The target is a bacterial DUF1844 domain-containing protein.

Target sequence: MQVDFGEVSFDMLVQSLAASALVHLGDRSDRVTGAKVPPNPVAAVQMIELLALLEEKTQGNLDDREMQLLTKTVRVLRTRLLEVKKNSASGSTSVT

Starting nanobody, numbered sequentially along the chain: QVQLQESGGGSVQAGGSLRLSCVASGSDDDLFEMDWYRQAPGKQRELVAGITGYGMKFYGDFVKGRFTISRDNAKNTVYLQMDSLKPEDTAVYYCAAATLDLDRGYPEYWGHGTQVTVSS

The two are predicted to dock like this:
């Protein structure tokens, strides 16, 4: 896989972590093969927690656009994580 | 809601070039990623190239430097420059796009495809 990074920016940092989380959630395909991989919720949690830590440590130091990007990204990924966990549990959980 | 329209497909001799375009419309939100996939008859769909909202580009291994993805943010358009085309590049090429809404999976939006035919 050939990758061409743009300029280093806050957007790039946030979206790189989000892209990694999406791969581990099973949503984003492997960039080399184009195939989706099985979810790895532990790794997905780590990426999302890194974003949440970034949100905490940058509080009061972001412009409105940066803050909106980071806040939305964390919220969407947490929601998706819950859905992924629910779907994997529903196949093994009947009621008891 | 995003609509994707591909153009630029067609027939070309081996060694030739084509430029594909994909225009995104119907949403004013920033797209997280736009990709090109292809599917030849009897084969699985495969990632050709992609570009993220922050400008990172990536290519499938079979591309081997022959294709270049680019983006014109002002026109909400992604391009795929295809050089040194080979008969095995013959496929329907699909534009795909993702937002972080994830309502319909990832990528969330797909174009209708444009045929590329490379004759020897």

All structures and outcomes here are computed, and none rests on a binding measurement.

## Candidate 1

Q: What does Phe32→Ile/Gly53→Glu/Tyr54→His/Phe58→Leu do across CDR1 and CDR2?

A: Predicted binding is weaker, so the starting design remains the parent sequence. There, Phe32 lies against the target's Gln15, Ala18, Ala19 and Leu22, Gly53 and Tyr54 meet target Gln15, and Phe58 covers target Met1, Val3 and Arg31. The candidate cannot be placed reliably, and no single mutation can be blamed.

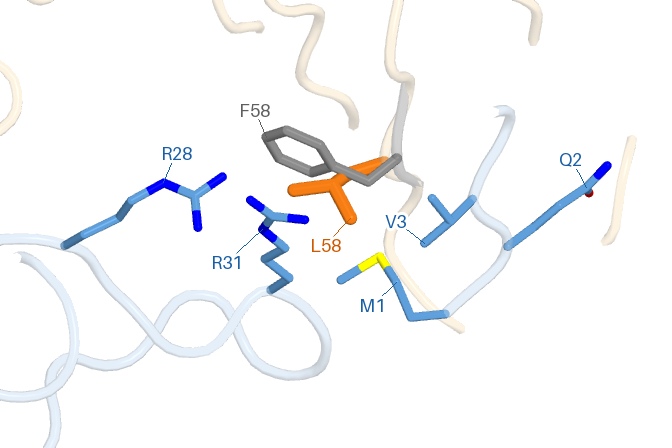
Phe58→Leu overlaid on the parent's pose near target Met1, Val3 and Arg31, with the old side chain gray, the new orange and the target blue. The close-ups each come from a single predicted structure, whose polar contacts are dashed; the discussion ignores those that don't recur across predictions.

## Candidate 2

Q: How does Tyr59→Leu in CDR2 fare?

A: Predicted affinity increases, and this becomes the parent sequence. Tyr59 rests against target Gln2 and shares a backbone hydrogen bond with it, whereas leucine only grazes it. The binder's Met56 shifts from target Val3 to Ser16. These contacts do not explain the gain.

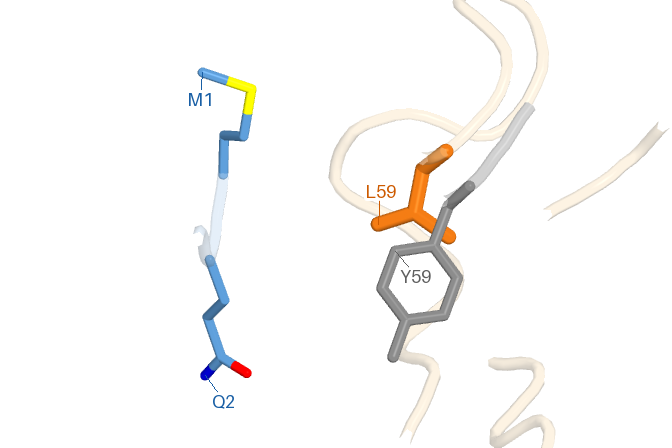
Tyr59→Leu beside target Met1 and Gln2.

## Candidate 3

Q: What follows from Gly55→Gln in CDR2?

A: The mutation is computed to be unfavorable and is dropped. Both residues merely brush the target's Asp4, Phe5 and Gly6. The contacts offer no reason, though the loop may need glycine's flexibility.

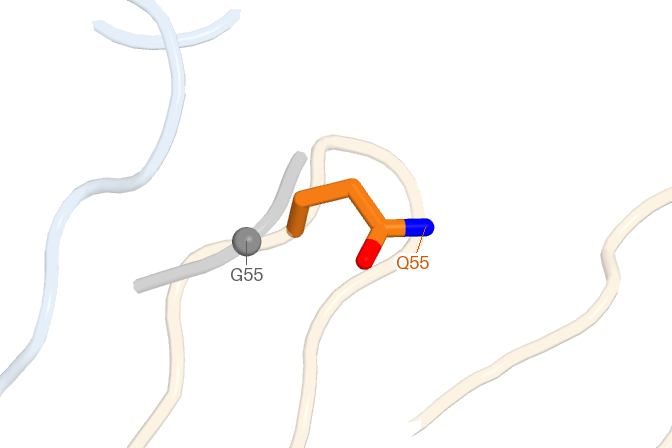
Gly55→Gln, with no target residue near enough to draw.

## Candidate 4

Q: What is the effect of Leu102→Asp in CDR3?

A: Predicted binding is much weaker, and leucine stays. It touches the target's Leu22, Val76 and Arg80, while the aspartate version has no dependable pose. In this parent, a charge probably sits poorly against the two hydrophobic side chains.

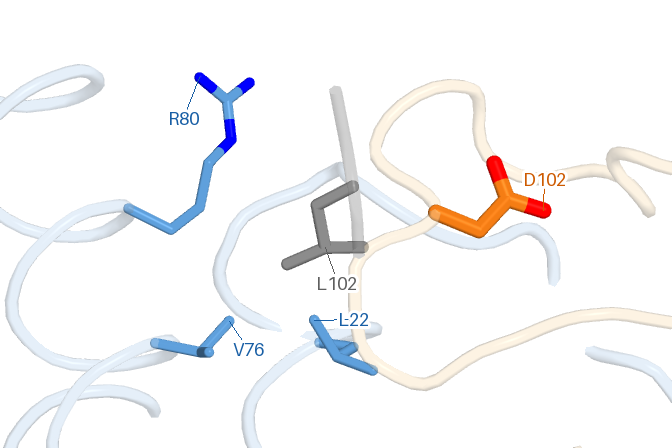
Leu102→Asp with target Leu22, Val76 and Arg80.

## Candidate 5

Q: Does Asp35→Asn in CDR1 make a difference?

A: It is predicted to diminish binding greatly and is discarded. Asp35 forms a salt bridge with target Arg31, and with asparagine the complex becomes uncertain. Since the two side chains are nearly the same shape, the negative charge appears to be what matters.

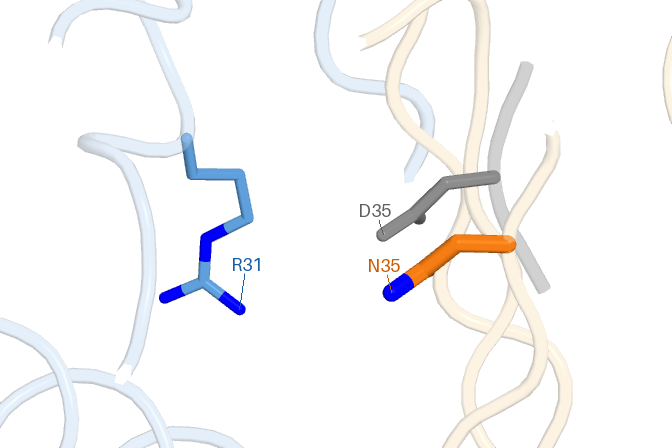
Asp35→Asn next to target Arg31.

## Candidate 6

Q: How does Phe32→Trp/Gly53→Asn/Phe58→Tyr/Leu102→Pro, spanning all three CDRs, compare with the parent sequence?

A: Predicted affinity decreases sharply, so none of these is kept. In the parent, the backbones of Phe32 and Gly53 hydrogen-bond to target Gln15, Phe58 leans on target Arg31, and Leu102 reaches target Leu22, Val76 and Arg80. Crowding or a proline-distorted loop could be responsible, but there is no trustworthy pose to inspect.

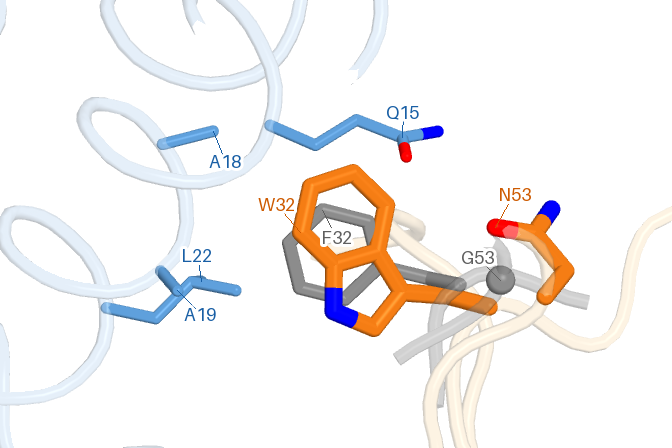
Phe32→Trp/Gly53→Asn with target Gln15, Ala18, Ala19 and Leu22.

## Candidate 7

Q: What happens with Tyr54→Ile in CDR2?

A: It is computed to be highly unfavorable, and tyrosine remains. Tyr54 lies along target Asp11 and Gln15, with a hydrogen bond from its backbone to Gln15. The isoleucine candidate finds no convincing placement. A branched aliphatic side chain may suit this polar helix surface less well than a flat ring with a hydroxyl.

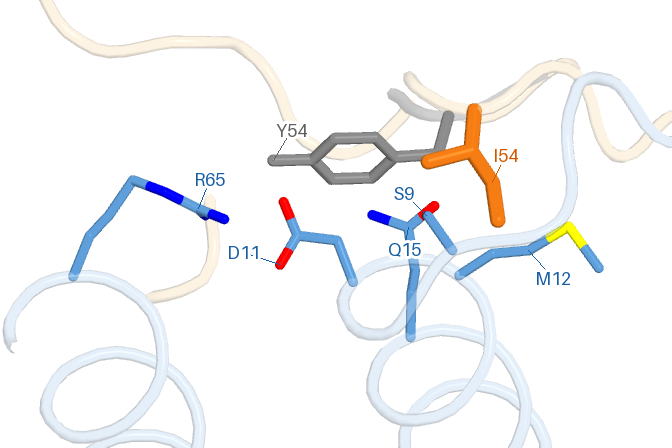
Tyr54→Ile overlaid on the parent's pose near target Asp11, Met12 and Gln15.

## Candidate 8

Q: What does Pro107→Val do in CDR3?

A: Predicted binding is much stronger, making this the new parent sequence. Neither residue contacts the target consistently, but other binder residues rearrange. Glu33 settles against target Arg28, Met56 returns from target Ser16 to Val3, and Leu100 gains target Leu22, while Leu102 leaves target Leu22 and Arg80. Removing proline's backbone constraint plausibly lets the loop seat itself better.

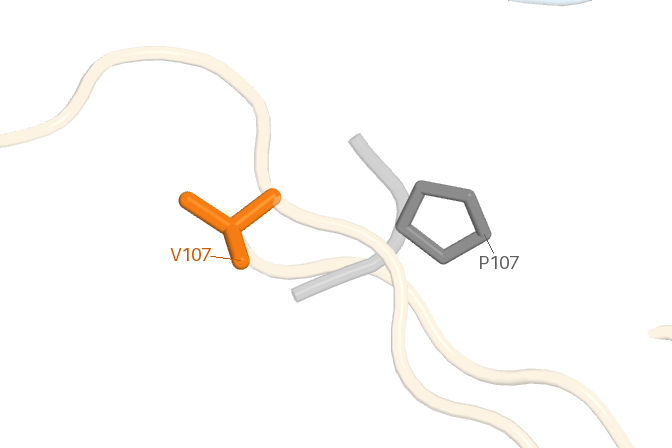
Pro107→Val, with no target residue within drawing range.

## Candidate 9

Q: What comes of Phe32→Gly in CDR1?

A: Predicted affinity falls steeply, and the parent sequence stands. Glycine gives up the ring's hold on target Gln15, Ala18, Ala19 and Leu22. The binder's Thr52 also loses target Gln15, and Glu33 no longer lies against target Arg28, although Leu100 picks up target Thr73. The ring seems both to cover a hydrophobic patch and to steady its neighbors.

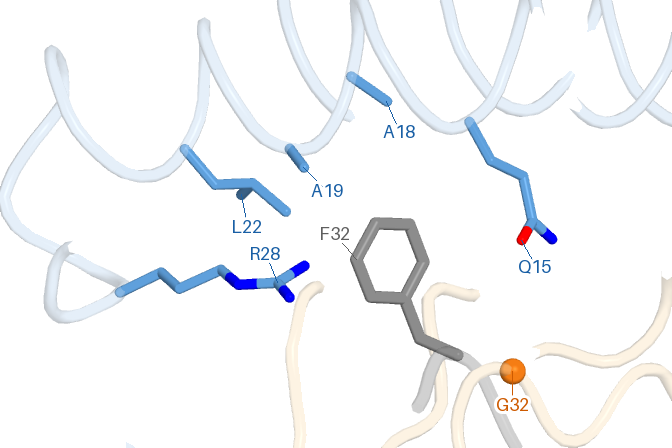
Phe32→Gly with target Gln15, Ala18, Ala19, Leu22 and Arg28.

## Candidate 10

Q: How does Leu102→Asp fare in the present parent sequence?

A: Predicted binding is essentially unchanged, and leucine is retained. Leu102 now sits against target Arg75 and Val76, and aspartate trades that packing for a salt bridge with Arg75. The mutation was very costly in candidate 4, so Val107 has probably moved this position to where a charge is tolerated.

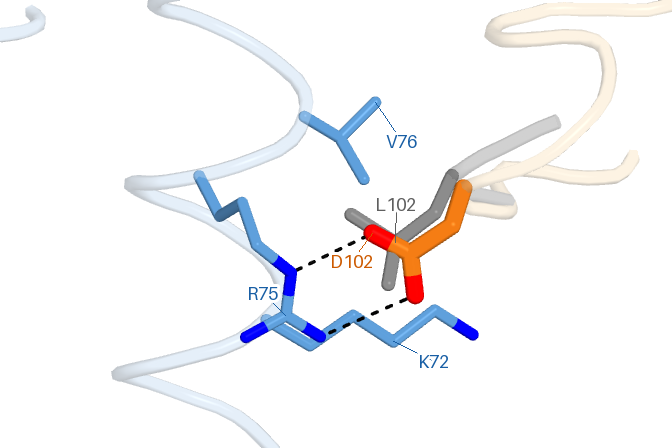
Leu102→Asp with target Lys72, Arg75 and Val76.

## Candidate 11

Q: What is the result of Thr52→Ala/Phe58→Asp/Leu59→Tyr in CDR2, together with Leu102→Tyr in CDR3?

A: The combination is predicted to boost binding and becomes the parent sequence. Ala52 loses threonine's hydrogen bond to target Gln15. Asp58 still meets target Met1 and Val3, and pairs its charge with target Arg31. The restored Tyr59 adds side-chain contact to the backbone bond with target Gln2, and Tyr102 lies along target Lys72 and Arg75 instead of Arg75 and Val76. The new salt bridge is an appealing explanation, but no mutation's share is isolated.

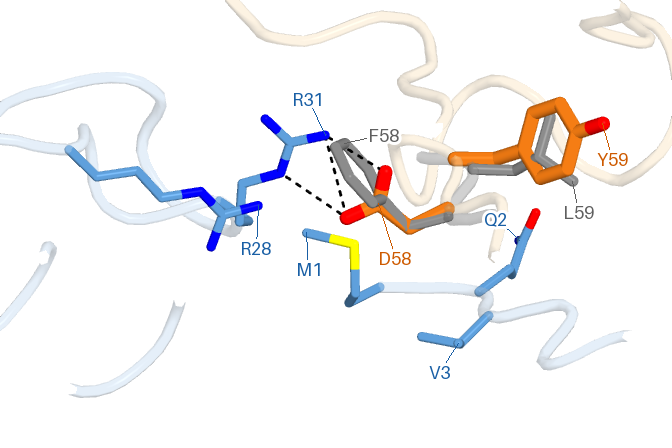
Phe58→Asp/Leu59→Tyr with target Met1, Gln2, Val3 and Arg31.

## Candidate 12

Q: What does Glu33→Ala/Asp35→Trp/Gly50→Glu/Asp101→Val do across the three CDRs?

A: The set is computed to be strongly unfavorable and is not kept. In the parent, Glu33 forms salt bridges with target Arg28 and Arg31, and Asp35 with Arg31. Gly50 skims that same arginine, and Asp101 skims target Lys72 and Val76. The candidate's pose is unreliable. Losing the salt bridges is a likely cause, though the mutations cannot be separated.

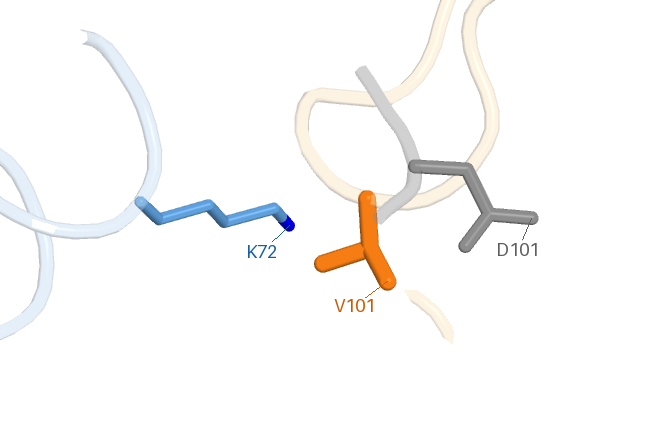
Asp101→Val overlaid on the parent's pose near target Lys72.

## Candidate 13

Q: How does Tyr106→Gln in CDR3 turn out?

A: Predicted binding is far weaker, so tyrosine stays. Its ring spans the target's Leu22, Asp27 and Arg28, whereas glutamine yields no well-defined complex. A narrower polar side chain probably cannot replace that broad surface.

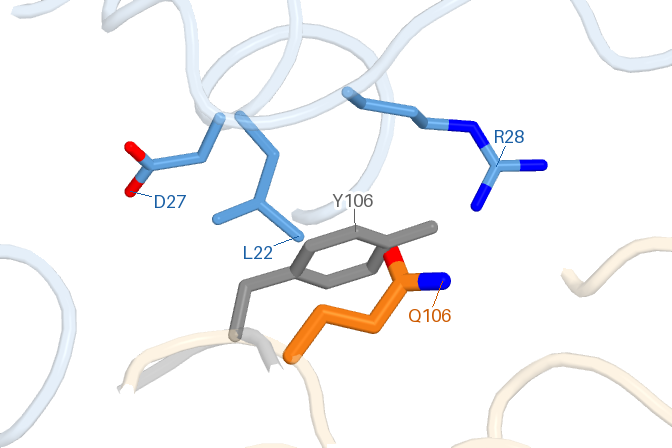
Tyr106→Gln with target Leu22, Asp27 and Arg28.

## Candidate 14

Q: What is the effect of Gly50→Thr in CDR2?

A: Predicted affinity decreases greatly, and glycine is retained. Threonine presses against target Arg31, which glycine hardly reaches, and the binder's Asp58 loses target Val3. The added bulk may crowd the arginine among its acidic partners, so extra contact need not help.

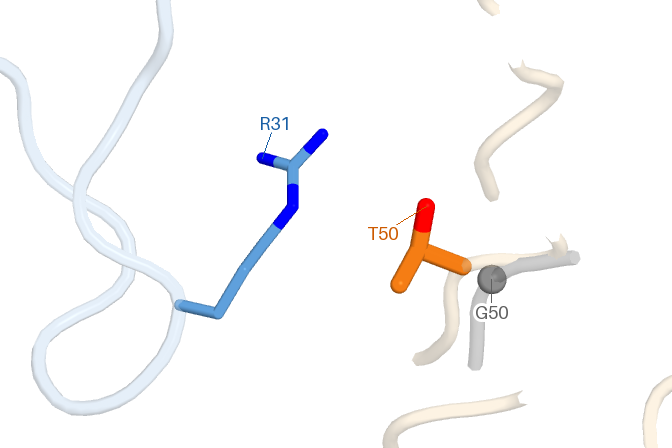
Gly50→Thr beside target Arg31.

## Candidate 15

Q: What follows from Gly50→Ala/Asp58→His in CDR2, combined with Asp101→Gly/Tyr102→Arg in CDR3?

A: Together they are predicted to diminish binding severely, leaving the parent sequence in place. His58 keeps target Met1 and Val3 but lacks the salt bridge to Arg31. Arg102 loses tyrosine's contacts with target Lys72 and Arg75, while positions 50 and 101 remain marginal. Making the binder more positive opposite basic residues may hurt, though no one mutation is singled out.

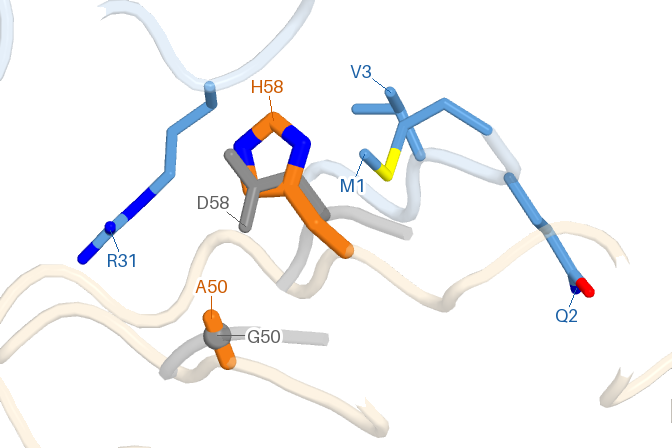
Asp58→His/Gly50→Ala with target Met1, Val3 and Arg31.

## Candidate 16

Q: What happens with Tyr106→Met in CDR3?

A: The mutation is computed to be very unfavorable and is dropped. Methionine still reaches target Leu22, Asp27 and Arg28. Elsewhere, the binder's Leu100 loses target Val76, and Asp29 gains a salt bridge with target Lys72. Taken with candidate 13, this suggests that the site prefers a rigid aromatic ring to a flexible chain, whether polar or hydrophobic.

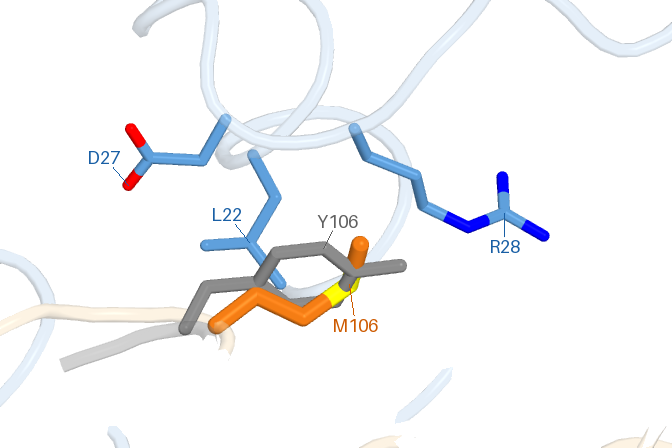
Tyr106→Met with target Leu22, Asp27 and Arg28.

## Candidate 17

Q: How does Phe32→Met in CDR1 compare?

A: Predicted binding is much weaker, and phenylalanine remains. Methionine holds target Ala18, Ala19 and Leu22 but misses Gln15. The binder's Glu108 loses its salt bridge to target Lys36, and Glu33 and Asp58 loosen from target Arg28 and Val3, respectively. A new pairing of binder Asp30 with target Lys72 apparently cannot compensate, and hydrophobicity alone seems insufficient at position 32.

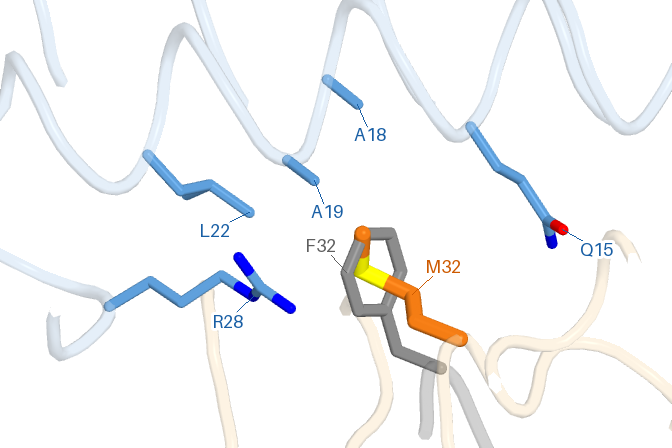
Phe32→Met with target Gln15, Ala18, Ala19, Leu22 and Arg28.

## Candidate 18

Q: What does Gly105→Ala do in CDR3?

A: Predicted affinity stays about level, so the parent sequence is kept. Glycine only brushes target Val76, while alanine touches target Arg80 and the binder's Tyr102 gains Val76. The methyl group seems to fit without adding an advantage.

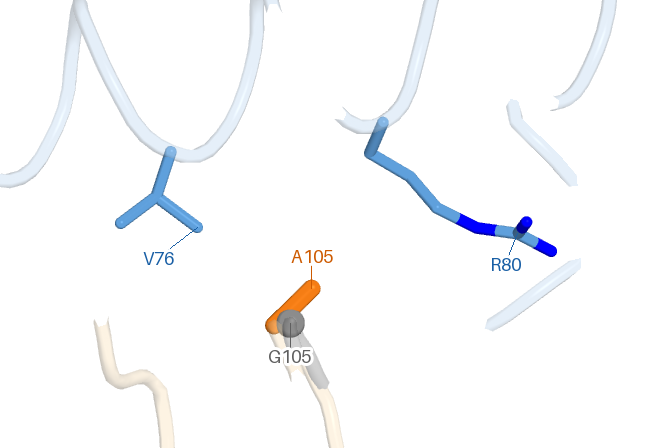
Gly105→Ala with target Val76 and Arg80.

## What the predictions favor

Candidate 11 is the best design overall, with far stronger predicted binding than the start and a confidently modelled interface. It carries Thr52→Ala/Phe58→Asp/Leu102→Tyr/Pro107→Val, with position 59 back to tyrosine.

Final sequence: QVQLQESGGGSVQAGGSLRLSCVASGSDDDLFEMDWYRQAPGKQRELVAGIAGYGMKDYGDFVKGRFTISRDNAKNTVYLQMDSLKPEDTAVYYCAAATLDYDRGYVEYWGHGTQVTVSS

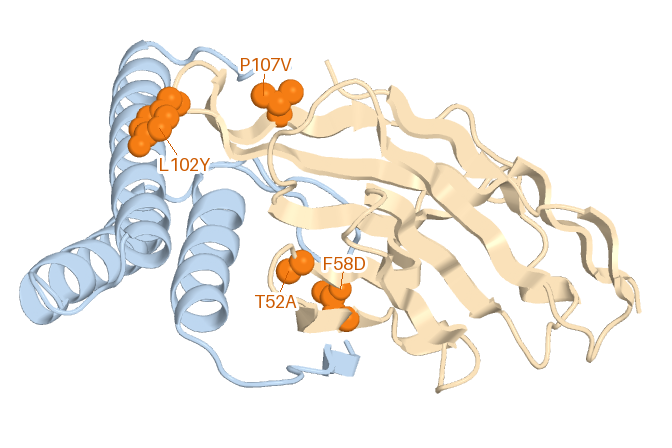
The whole final complex, with the target pale blue, the binder pale orange and side chains that differ from the start as orange spheres.

The predictions favor aromatic rings on the binder at Phe32, against target Gln15, Ala18, Ala19 and Leu22; at Tyr54, against target Asp11 and Gln15; and at Tyr106, across target Leu22, Asp27 and Arg28. They also favor acidic side chains facing the target's Arg28 and Arg31. The evidence is clearest for Asp35, since Glu33 and Asp58 change only alongside other mutations.

In the modelled complex, the binder's Lys57 and Tyr59 pair through their backbones with target Asp4 and Gln2, Met56 covers target Val3 and Phe5, and Glu108 forms a salt bridge with target Lys36. In CDR3, valine is preferred to proline at 107. With it, hydrophobic Leu100 meets target Leu22 and Val76, and position 102 accepts leucine, aspartate or tyrosine near target Arg75.

The changes to avoid are replacing the rings at binder positions 32, 54 and 106 with nonaromatic residues, removing negative charge opposite target Arg31, and enlarging the binder's Gly50 or Gly55.